Q: The target is endoribonuclease YbeY from Candidatus Mycoplasma haemohominis: MDNYLERIFLIFLNRFNLINRKLFVEIGIFEADVIRKLNKRYRGKDLETDVLSFPMEPQSGEKLLGAVYFCYSIIENKYEDVLFGFCFLFAHSLLHLIGYEHNEEMFSIQDEIIREVFE

The starting nanobody, numbered sequentially, is: QVQLQESGGGLVQAGGSLRLSCAASGSLSSFSFVGWYRQAPGKEREFVAGINIIDIEVYADSVKGRFTISRDNAKNTVYLQMNSLKPEDTAVYYCAVSRPRRINIFTPKRPRADYWGQGTQVTVSS

Modelled complex:
Amino acid sequence: MDNYLERIFLIFLNRFNLINRKLFVEIGIFEADVIRKLNKRYRGKDLETDVLSFPMEPQSGEKLLGAVYFCYSIIENKYEDVLFGFCFLFAHSLLHLIGYEHNEEMFSIQDEIIREVFE
Amino acid sequence: QVQLQESGGGLVQAGGSLRLSCAASGSLSSFSFVGWYRQAPGKEREFVAGINIIDIEVYADSVKGRFTISRDNAKNTVYLQMNSLKPEDTAVYYCAVSRPRRINIFTPKRPRADYWGQGTQVTVSS
Repeated sequence: MDNYLERIFLIFLNRFNLINRKLFVEIGIFEADVIRKLNKRYRGKDLETDVLSFPMEPQSGEKLLGAVYFCYSIIENKYEDVLFGFCFLFAHSLLHLIGYEHNEEMFSIQDEIIREVFE
Repeated sequence: QVQLQESGGGLVQAGGSLRLSCAASGSLSSFSFVGWYRQAPGKEREFVAGINIIDIEVYADSVKGRFTISRDNAKNTVYLQMNSLKPEDTAVYYCAVSRPRRINIFTPKRPRADYWGQGTQVTVSS
């Protein structure tokens, strides 16, 4: 799984001409109780969710793009292919970290990234 | 090239409290993960608590509600406040940090750390 998430991030960085910025992303893979606590503390929602994203607003020279935290058990139950589930949600989350809203362009880019990583 | 020095361990009675400190020779804000692990005699080193670069705190189930991790980037120090201590908490406690990579994957089951402290003994008498 780690290799696929790394490839997704590199494909994403290359597509947006960010590869030379030396950006990094943090990924957390947690159980539902941790995700519920994070969702409540930072989003005000006492709920489990499959993924939480925390965009950073980097100043000049800042290297952290943001953090993406997955709920393993929800992804495992929601996706027949767990690896695909993580990759799909990660590509989706990366686009949100740079400010995309849900629209046709975002979904098209997400699909392109996913198709490239599984080739 | 990064040195970590733990302090604050000692002997304490069950139900008591201790505060561990870990001083770093480099900037704590440059690491993707800062955490505490412990190793009891005859057991594997286990995760206790961690804090990431955006101050998200994660705890092992065995210490939730009793331990609190924090850090002070200005002092390059990470802390572990340990309350309601039990004999089962007896261990050598290690401070650990990870360098940032392109992708930094944090999971309690597979923690990775690049630099470790020498450890501090915590002994909880019954």

A: Every structure and binding outcome here is a prediction from a modelled interface, and none is measured.

Q: What does N52L do in the binder's CDR2?

A: Predicted binding is improved, and this candidate becomes the running best. Asn52 hydrogen-bonds to the target's Glu26 and Tyr69, whereas leucine packs against them. The binder's neighbouring Ile53 also gains a backbone hydrogen bond to target Glu26 and packing against it and Phe24. A closer fit of the loop may outweigh the lost polar contacts.

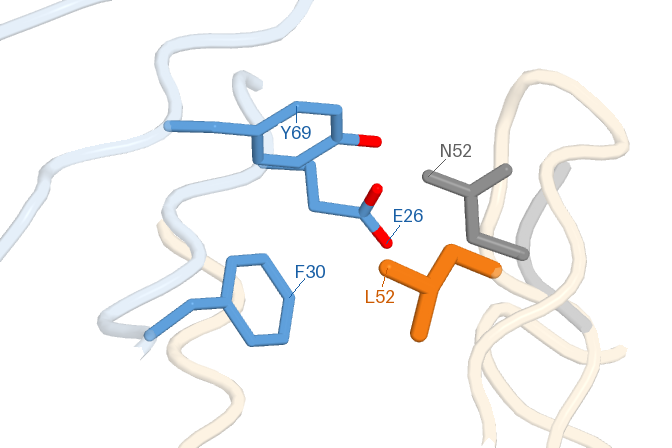
N52L is shown with the old side chain gray, the new one orange, and target Glu26, Phe30 and Tyr69 blue. Here and below, any dashes link polar atoms that lie close in one sampled model; the description keeps to bonds found in a majority of the models.

Q: How about N104F in CDR3?

A: Predicted affinity is lower, so Asn104 stays. Either residue pairs its backbone with Val25 and Ile27 on a target strand, but asparagine also bonds to the Val25 backbone through its side chain. Phenylalanine cannot do that, which probably explains the loss.

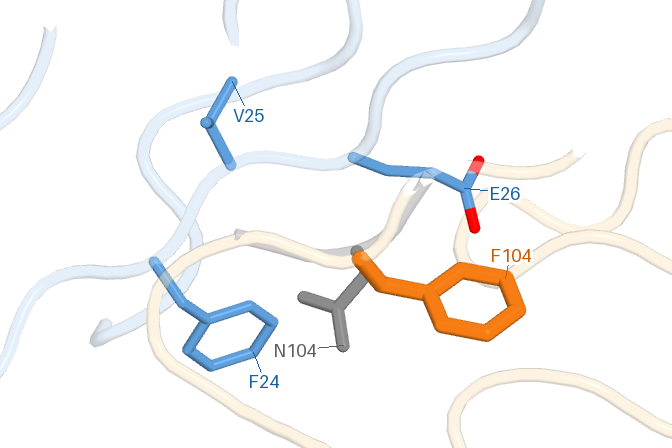
N104F is shown beside target Phe24, Val25 and Glu26.

Q: What happens with I54W in CDR2?

A: The model makes this candidate less likely to bind, and it is set aside. Ile54 rests against the target's Phe54, Ala67 and Tyr69, while tryptophan only grazes Glu26, Phe54, Pro55 and Leu64. The larger ring seems poorly seated in this candidate.

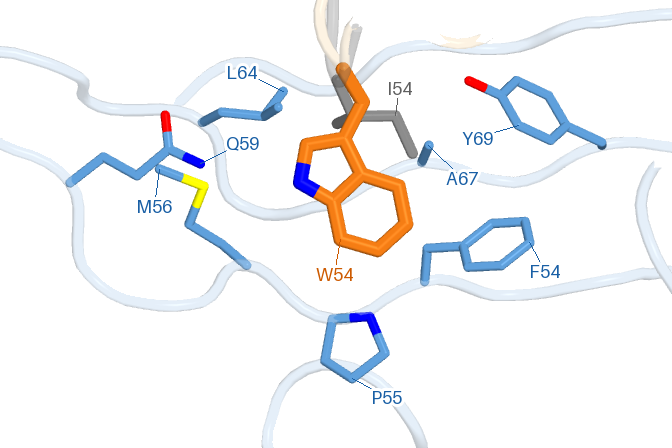
I54W appears among target Phe54, Pro55, Leu64, Ala67 and Tyr69.

Q: And I54W together with R102L in CDR3?

A: Predicted affinity is higher, and both edits enter the running best. Trp54 now packs against target Tyr42, Phe54, Ala67 and Tyr69, with a backbone hydrogen bond to Glu26. Leu102 keeps arginine's backbone pairing with target Val25 and its contacts with Phe9 and Leu10, trading Leu13 for Glu6. Some packing is lost elsewhere, including binder Leu52 against target Tyr69.

Leucine plausibly suits this largely nonpolar helix face better than a long, charged side chain. Since I54W alone reduces predicted binding, R102L makes the difference when tryptophan is present, though how the distant ring comes to settle is unclear.

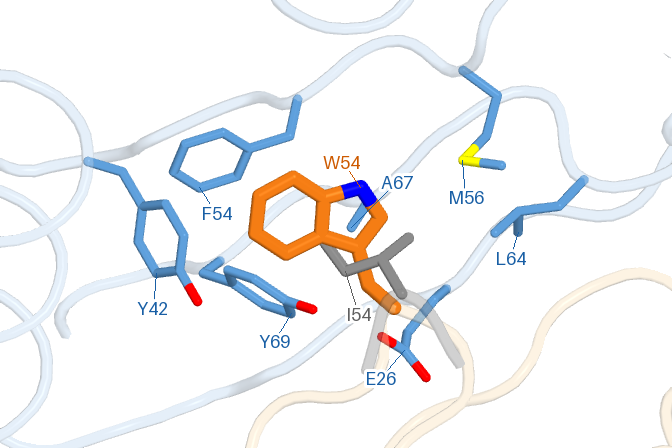
I54W is drawn with target Glu26, Tyr42, Phe54, Ala67 and Tyr69.

Q: What comes of I53L in CDR2 with T107N in CDR3?

A: The pair improves predicted binding and is carried forward. Leu53 keeps the contacts with target Glu26 and Leu64 but leaves Phe24, and Asn107 lies against target Ile29 as threonine does. Nearby, binder Pro108 regains contact with target Phe30 while binder Ile56 loses it, and binder Lys109 gains packing and a salt bridge with target Glu31. These added CDR3 contacts may explain the gain, but neither edit can be credited alone.

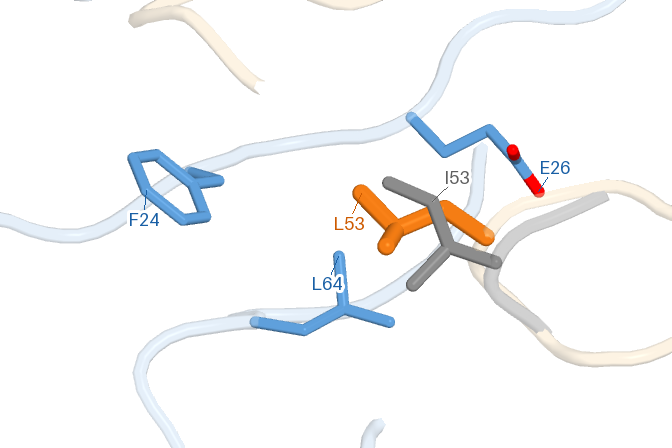
I53L is shown near target Phe24, Glu26 and Leu64.

Q: How does W54K with K109N fare?

A: Predicted binding is reduced, so the running best stands. Lys54 reaches the target's Pro55 backbone and Met56 but gives up tryptophan's aromatic contacts. The short, neutral Asn109 only brushes target Glu31 and cannot keep the salt bridge. Either loss could contribute.

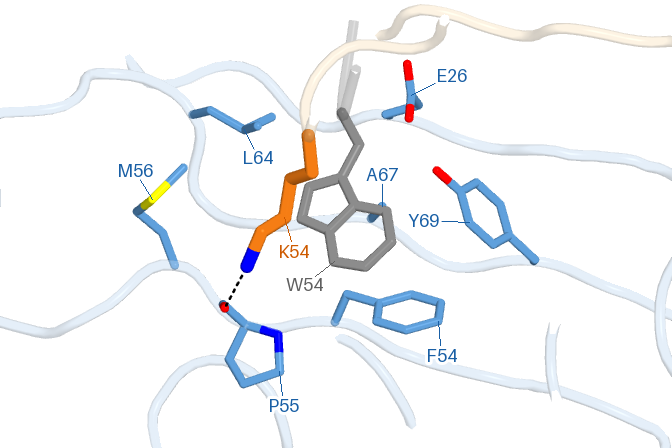
W54K appears with target Phe54, Pro55, Met56 and Tyr69.

Q: What about N104R?

A: Predicted affinity is far lower, and the edit is dropped. The model finds no reliable placement, so there are no new contacts to interpret. Arginine may be too long to reproduce asparagine's side-chain bond to the backbone of target Val25.

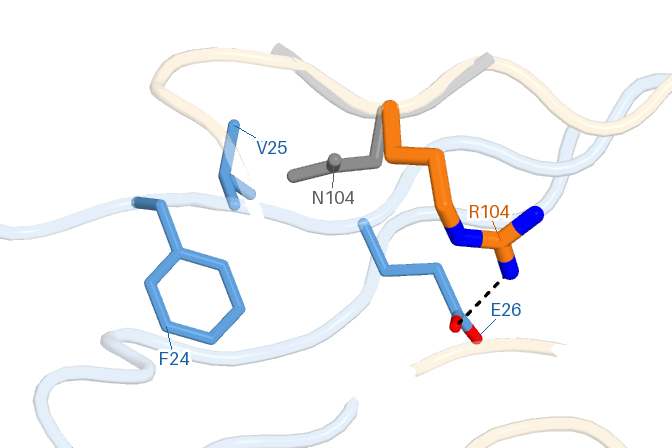
N104R is drawn beside target Phe24, Val25 and Glu26.

Q: What do I103F and K109R do together in CDR3?

A: By the model, this candidate is much less likely to bind, and neither edit is kept. Phe103 retains isoleucine's contacts with target Leu5, Glu6 and Phe9, exchanging Val25 for Ile27 and Phe90. Arg109 preserves the salt bridge to target Glu31. In CDR2, however, Leu52 loses its packing and Trp54 its backbone bond with target Glu26, while Leu53 leaves target Leu64. The bulkier residues may shift the binder at CDR2's expense.

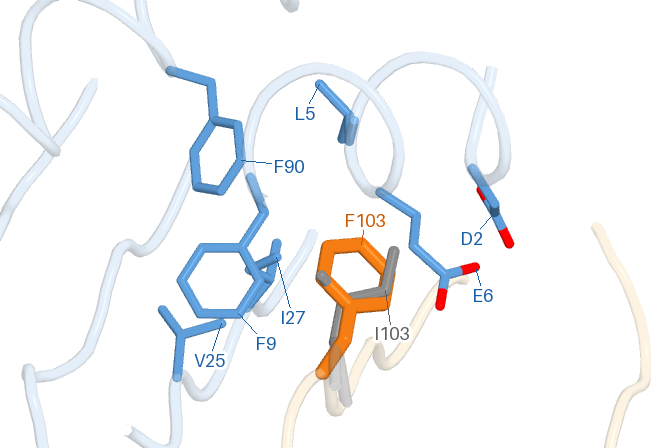
I103F is shown among target Leu5, Glu6, Phe9, Val25, Ile27 and Phe90.

Q: And F106L, further along CDR3?

A: Predicted binding is greatly reduced, so Phe106 remains. It pairs its backbone with target Ile27 and Ile29 and packs against Phe30. With leucine, the model cannot settle on a bound arrangement. Leucine has the same backbone groups, which suggests that the aromatic ring helps hold this segment in place.

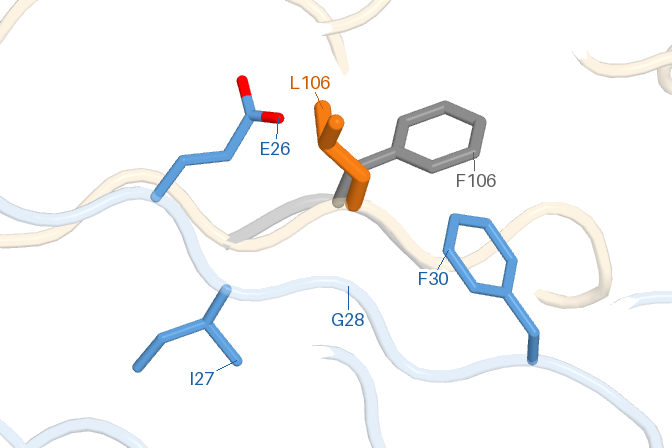
F106L appears alongside target Glu26, Ile27, Gly28 and Phe30.

Q: What is the result of L52I with N104T?

A: This candidate has much lower predicted affinity and is not kept. Ile52 contacts target Phe30 and Tyr69 instead of Glu26. Thr104 keeps the backbone pairing but, like phenylalanine, lacks the side-chain bond to target Val25. Binder Trp54 also loses its contacts with target Glu26, Tyr42 and Ala67. This fits a preference for Asn104, although either edit could be responsible.

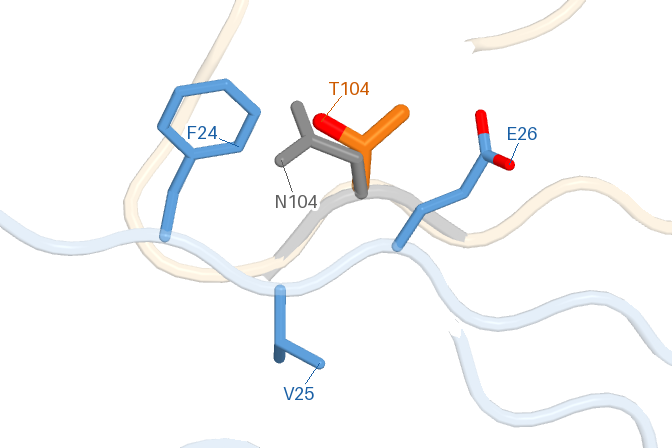
N104T is shown with target Phe24, Val25 and Glu26.

Q: How does I105L in CDR3 compare?

A: Predicted binding is essentially unchanged, and the running best keeps Ile105. Leucine still touches target Ile27, trading Asp2 for Ile29. These similarly sized nonpolar side chains seem to serve about equally well here.

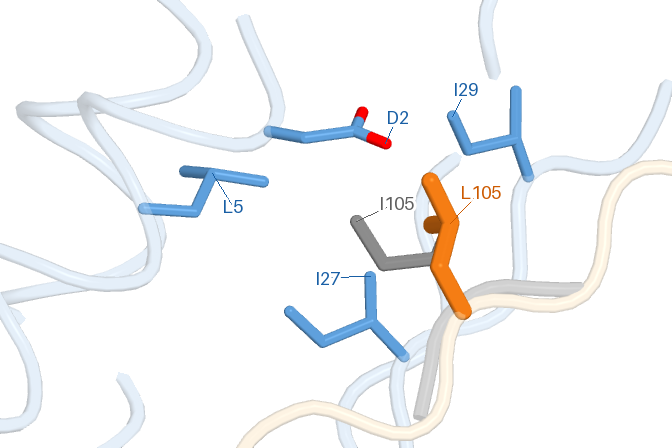
I105L is drawn near target Asp2, Leu5, Ile27 and Ile29.

Q: What does R101F do in CDR3?

A: It sharply reduces predicted binding, so Arg101 stays. Arginine and phenylalanine each make only glancing contact with target Phe24, so the local contacts do not explain the drop. Further away, binder Leu52 loses target Glu26, and Trp54 loses Glu26 and Tyr42, hinting at an indirect effect on how the loops sit.

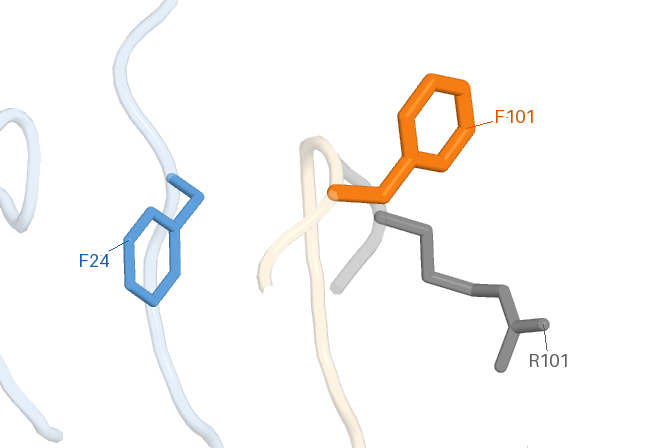
R101F appears next to target Phe24.

Q: What about L53F with L102R?

A: The model rates this candidate far less likely to bind, and both leucines stay. Phe53 keeps the backbone bond to target Glu26 but loses the packing against Glu26 and Leu64. Arg102 still contacts target Phe9 and Val25, exchanging Glu6 and Leu10 for Leu13 and a hydrogen bond to the Ile19 backbone. Binder Trp54 loses target Glu26, Tyr42 and Tyr69. That echoes its earlier poor seating with Arg102, though Phe53 may also disturb it.

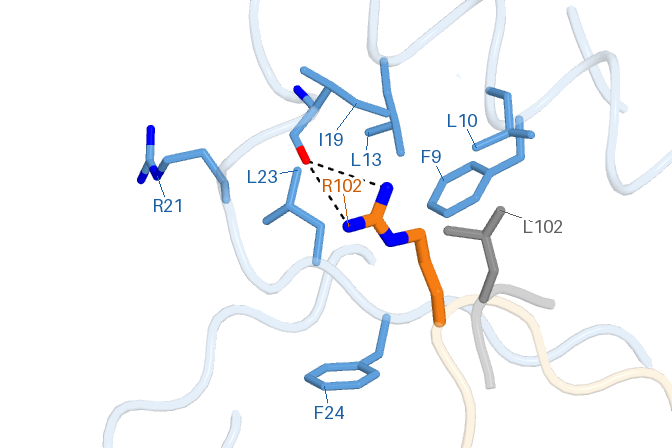
L102R is shown with target Phe9, Leu10, Leu13 and Ile19.

Q: How do R101I and R112T fare together in CDR3?

A: Predicted affinity is much lower, leaving the running best as it is. Arg101 has little direct contact, but Arg112 forms a salt bridge with target Asp2 that threonine cannot make. Losing it, or altering the loop's shape, could matter, but the modelled complex is too uncertain to tell.

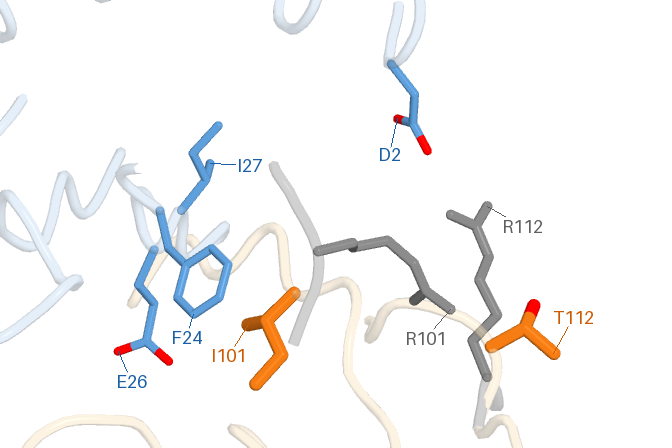
R101I and R112T are laid onto the running best's pose, with target Asp2, Phe24, Glu26 and Ile27.

Q: And L102F with I103R?

A: Predicted binding is strongly reduced, and the pair is discarded. Leu102 and Ile103 together cover Leu5, Glu6, Phe9 and Leu10 on the target helix. No dependable arrangement emerges for their replacements. Burying arginine's charge on a mostly nonpolar surface could be costly, as could fitting in a larger ring.

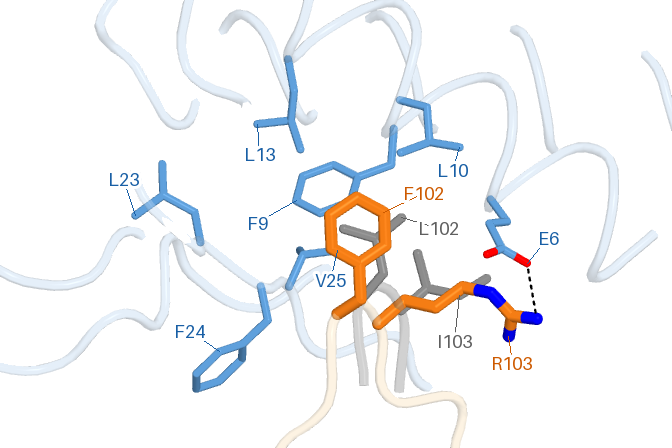
L102F and I103R appear with target Glu6, Phe9, Leu10, Leu13 and Val25.

Q: What happens with W54G and K109R?

A: Predicted affinity is far lower, so neither is adopted. Gly54 has no side chain to cover the aromatic patch and makes no lasting target contact. Arg109 keeps the salt bridge to target Glu31, but binder Ile56 loses target Leu38, and framework Lys64 loses its salt bridge to target Asp33. Removing the ring is a plausible cause, although K109R is never tried alone.

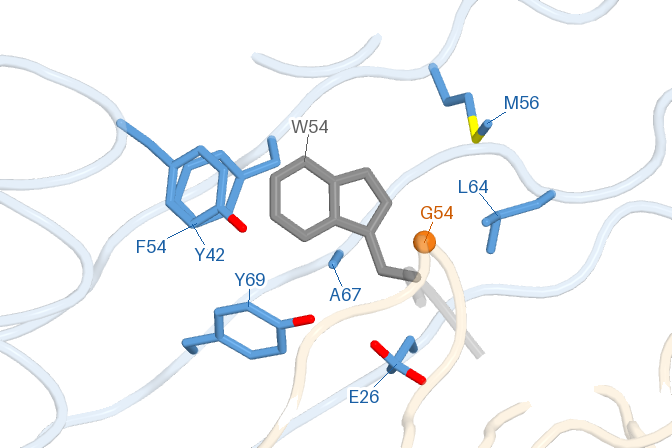
W54G is drawn among target Glu26, Tyr42, Phe54, Ala67 and Tyr69.

Q: Which design is best overall?

A: The one carrying N52L, I53L, I54W, R102L and T107N, with a confidently modelled interface and much higher predicted affinity than the start. Its sequence is: QVQLQESGGGLVQAGGSLRLSCAASGSLSSFSFVGWYRQAPGKEREFVAGILLWDIEVYADSVKGRFTISRDNAKNTVYLQMNSLKPEDTAVYYCAVSRPRLINIFNPKRPRADYWGQGTQVTVSS

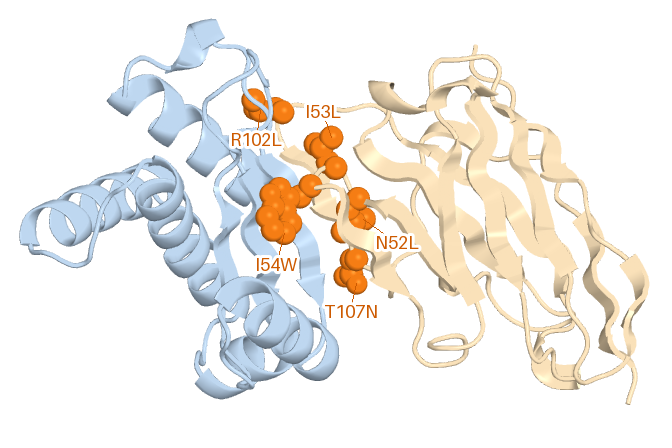
The final complex shows the target pale blue and the binder pale orange, with side chains that differ from the start as orange spheres.

Q: What does this target want from a binder?

A: The predictions favor a CDR3 whose backbone pairs with the target strand at Val25, Ile27 and Ile29. Along it, they favor Asn104 for its side-chain hydrogen bond and an aromatic Phe106 against target Phe30. Aliphatic Leu102 and Ile103 suit the target helix around Phe9, while binder position 105 accepts isoleucine or leucine.

In CDR2, they favor leucines at 52 and 53 beside target Glu26. Trp54 suits the target patch of Tyr42, Phe54, Ala67 and Tyr69, provided the binder also has Leu102. Around the edges, the best design pairs its positive Lys64, Lys109 and Arg112 with target Asp33, Glu31 and Asp2, respectively.

The predictions argue against replacing Asn104 or Phe106, and against treating Arg101 as free to change because it makes so little contact. Less certainly, since those edits come in pairs, they disfavor extra bulk or charge at 102 and 103, and lysine or glycine at 54. Several candidates with far lower predicted affinity gain CDR3 contacts while loosening CDR2, so the favored binder keeps both loops seated together.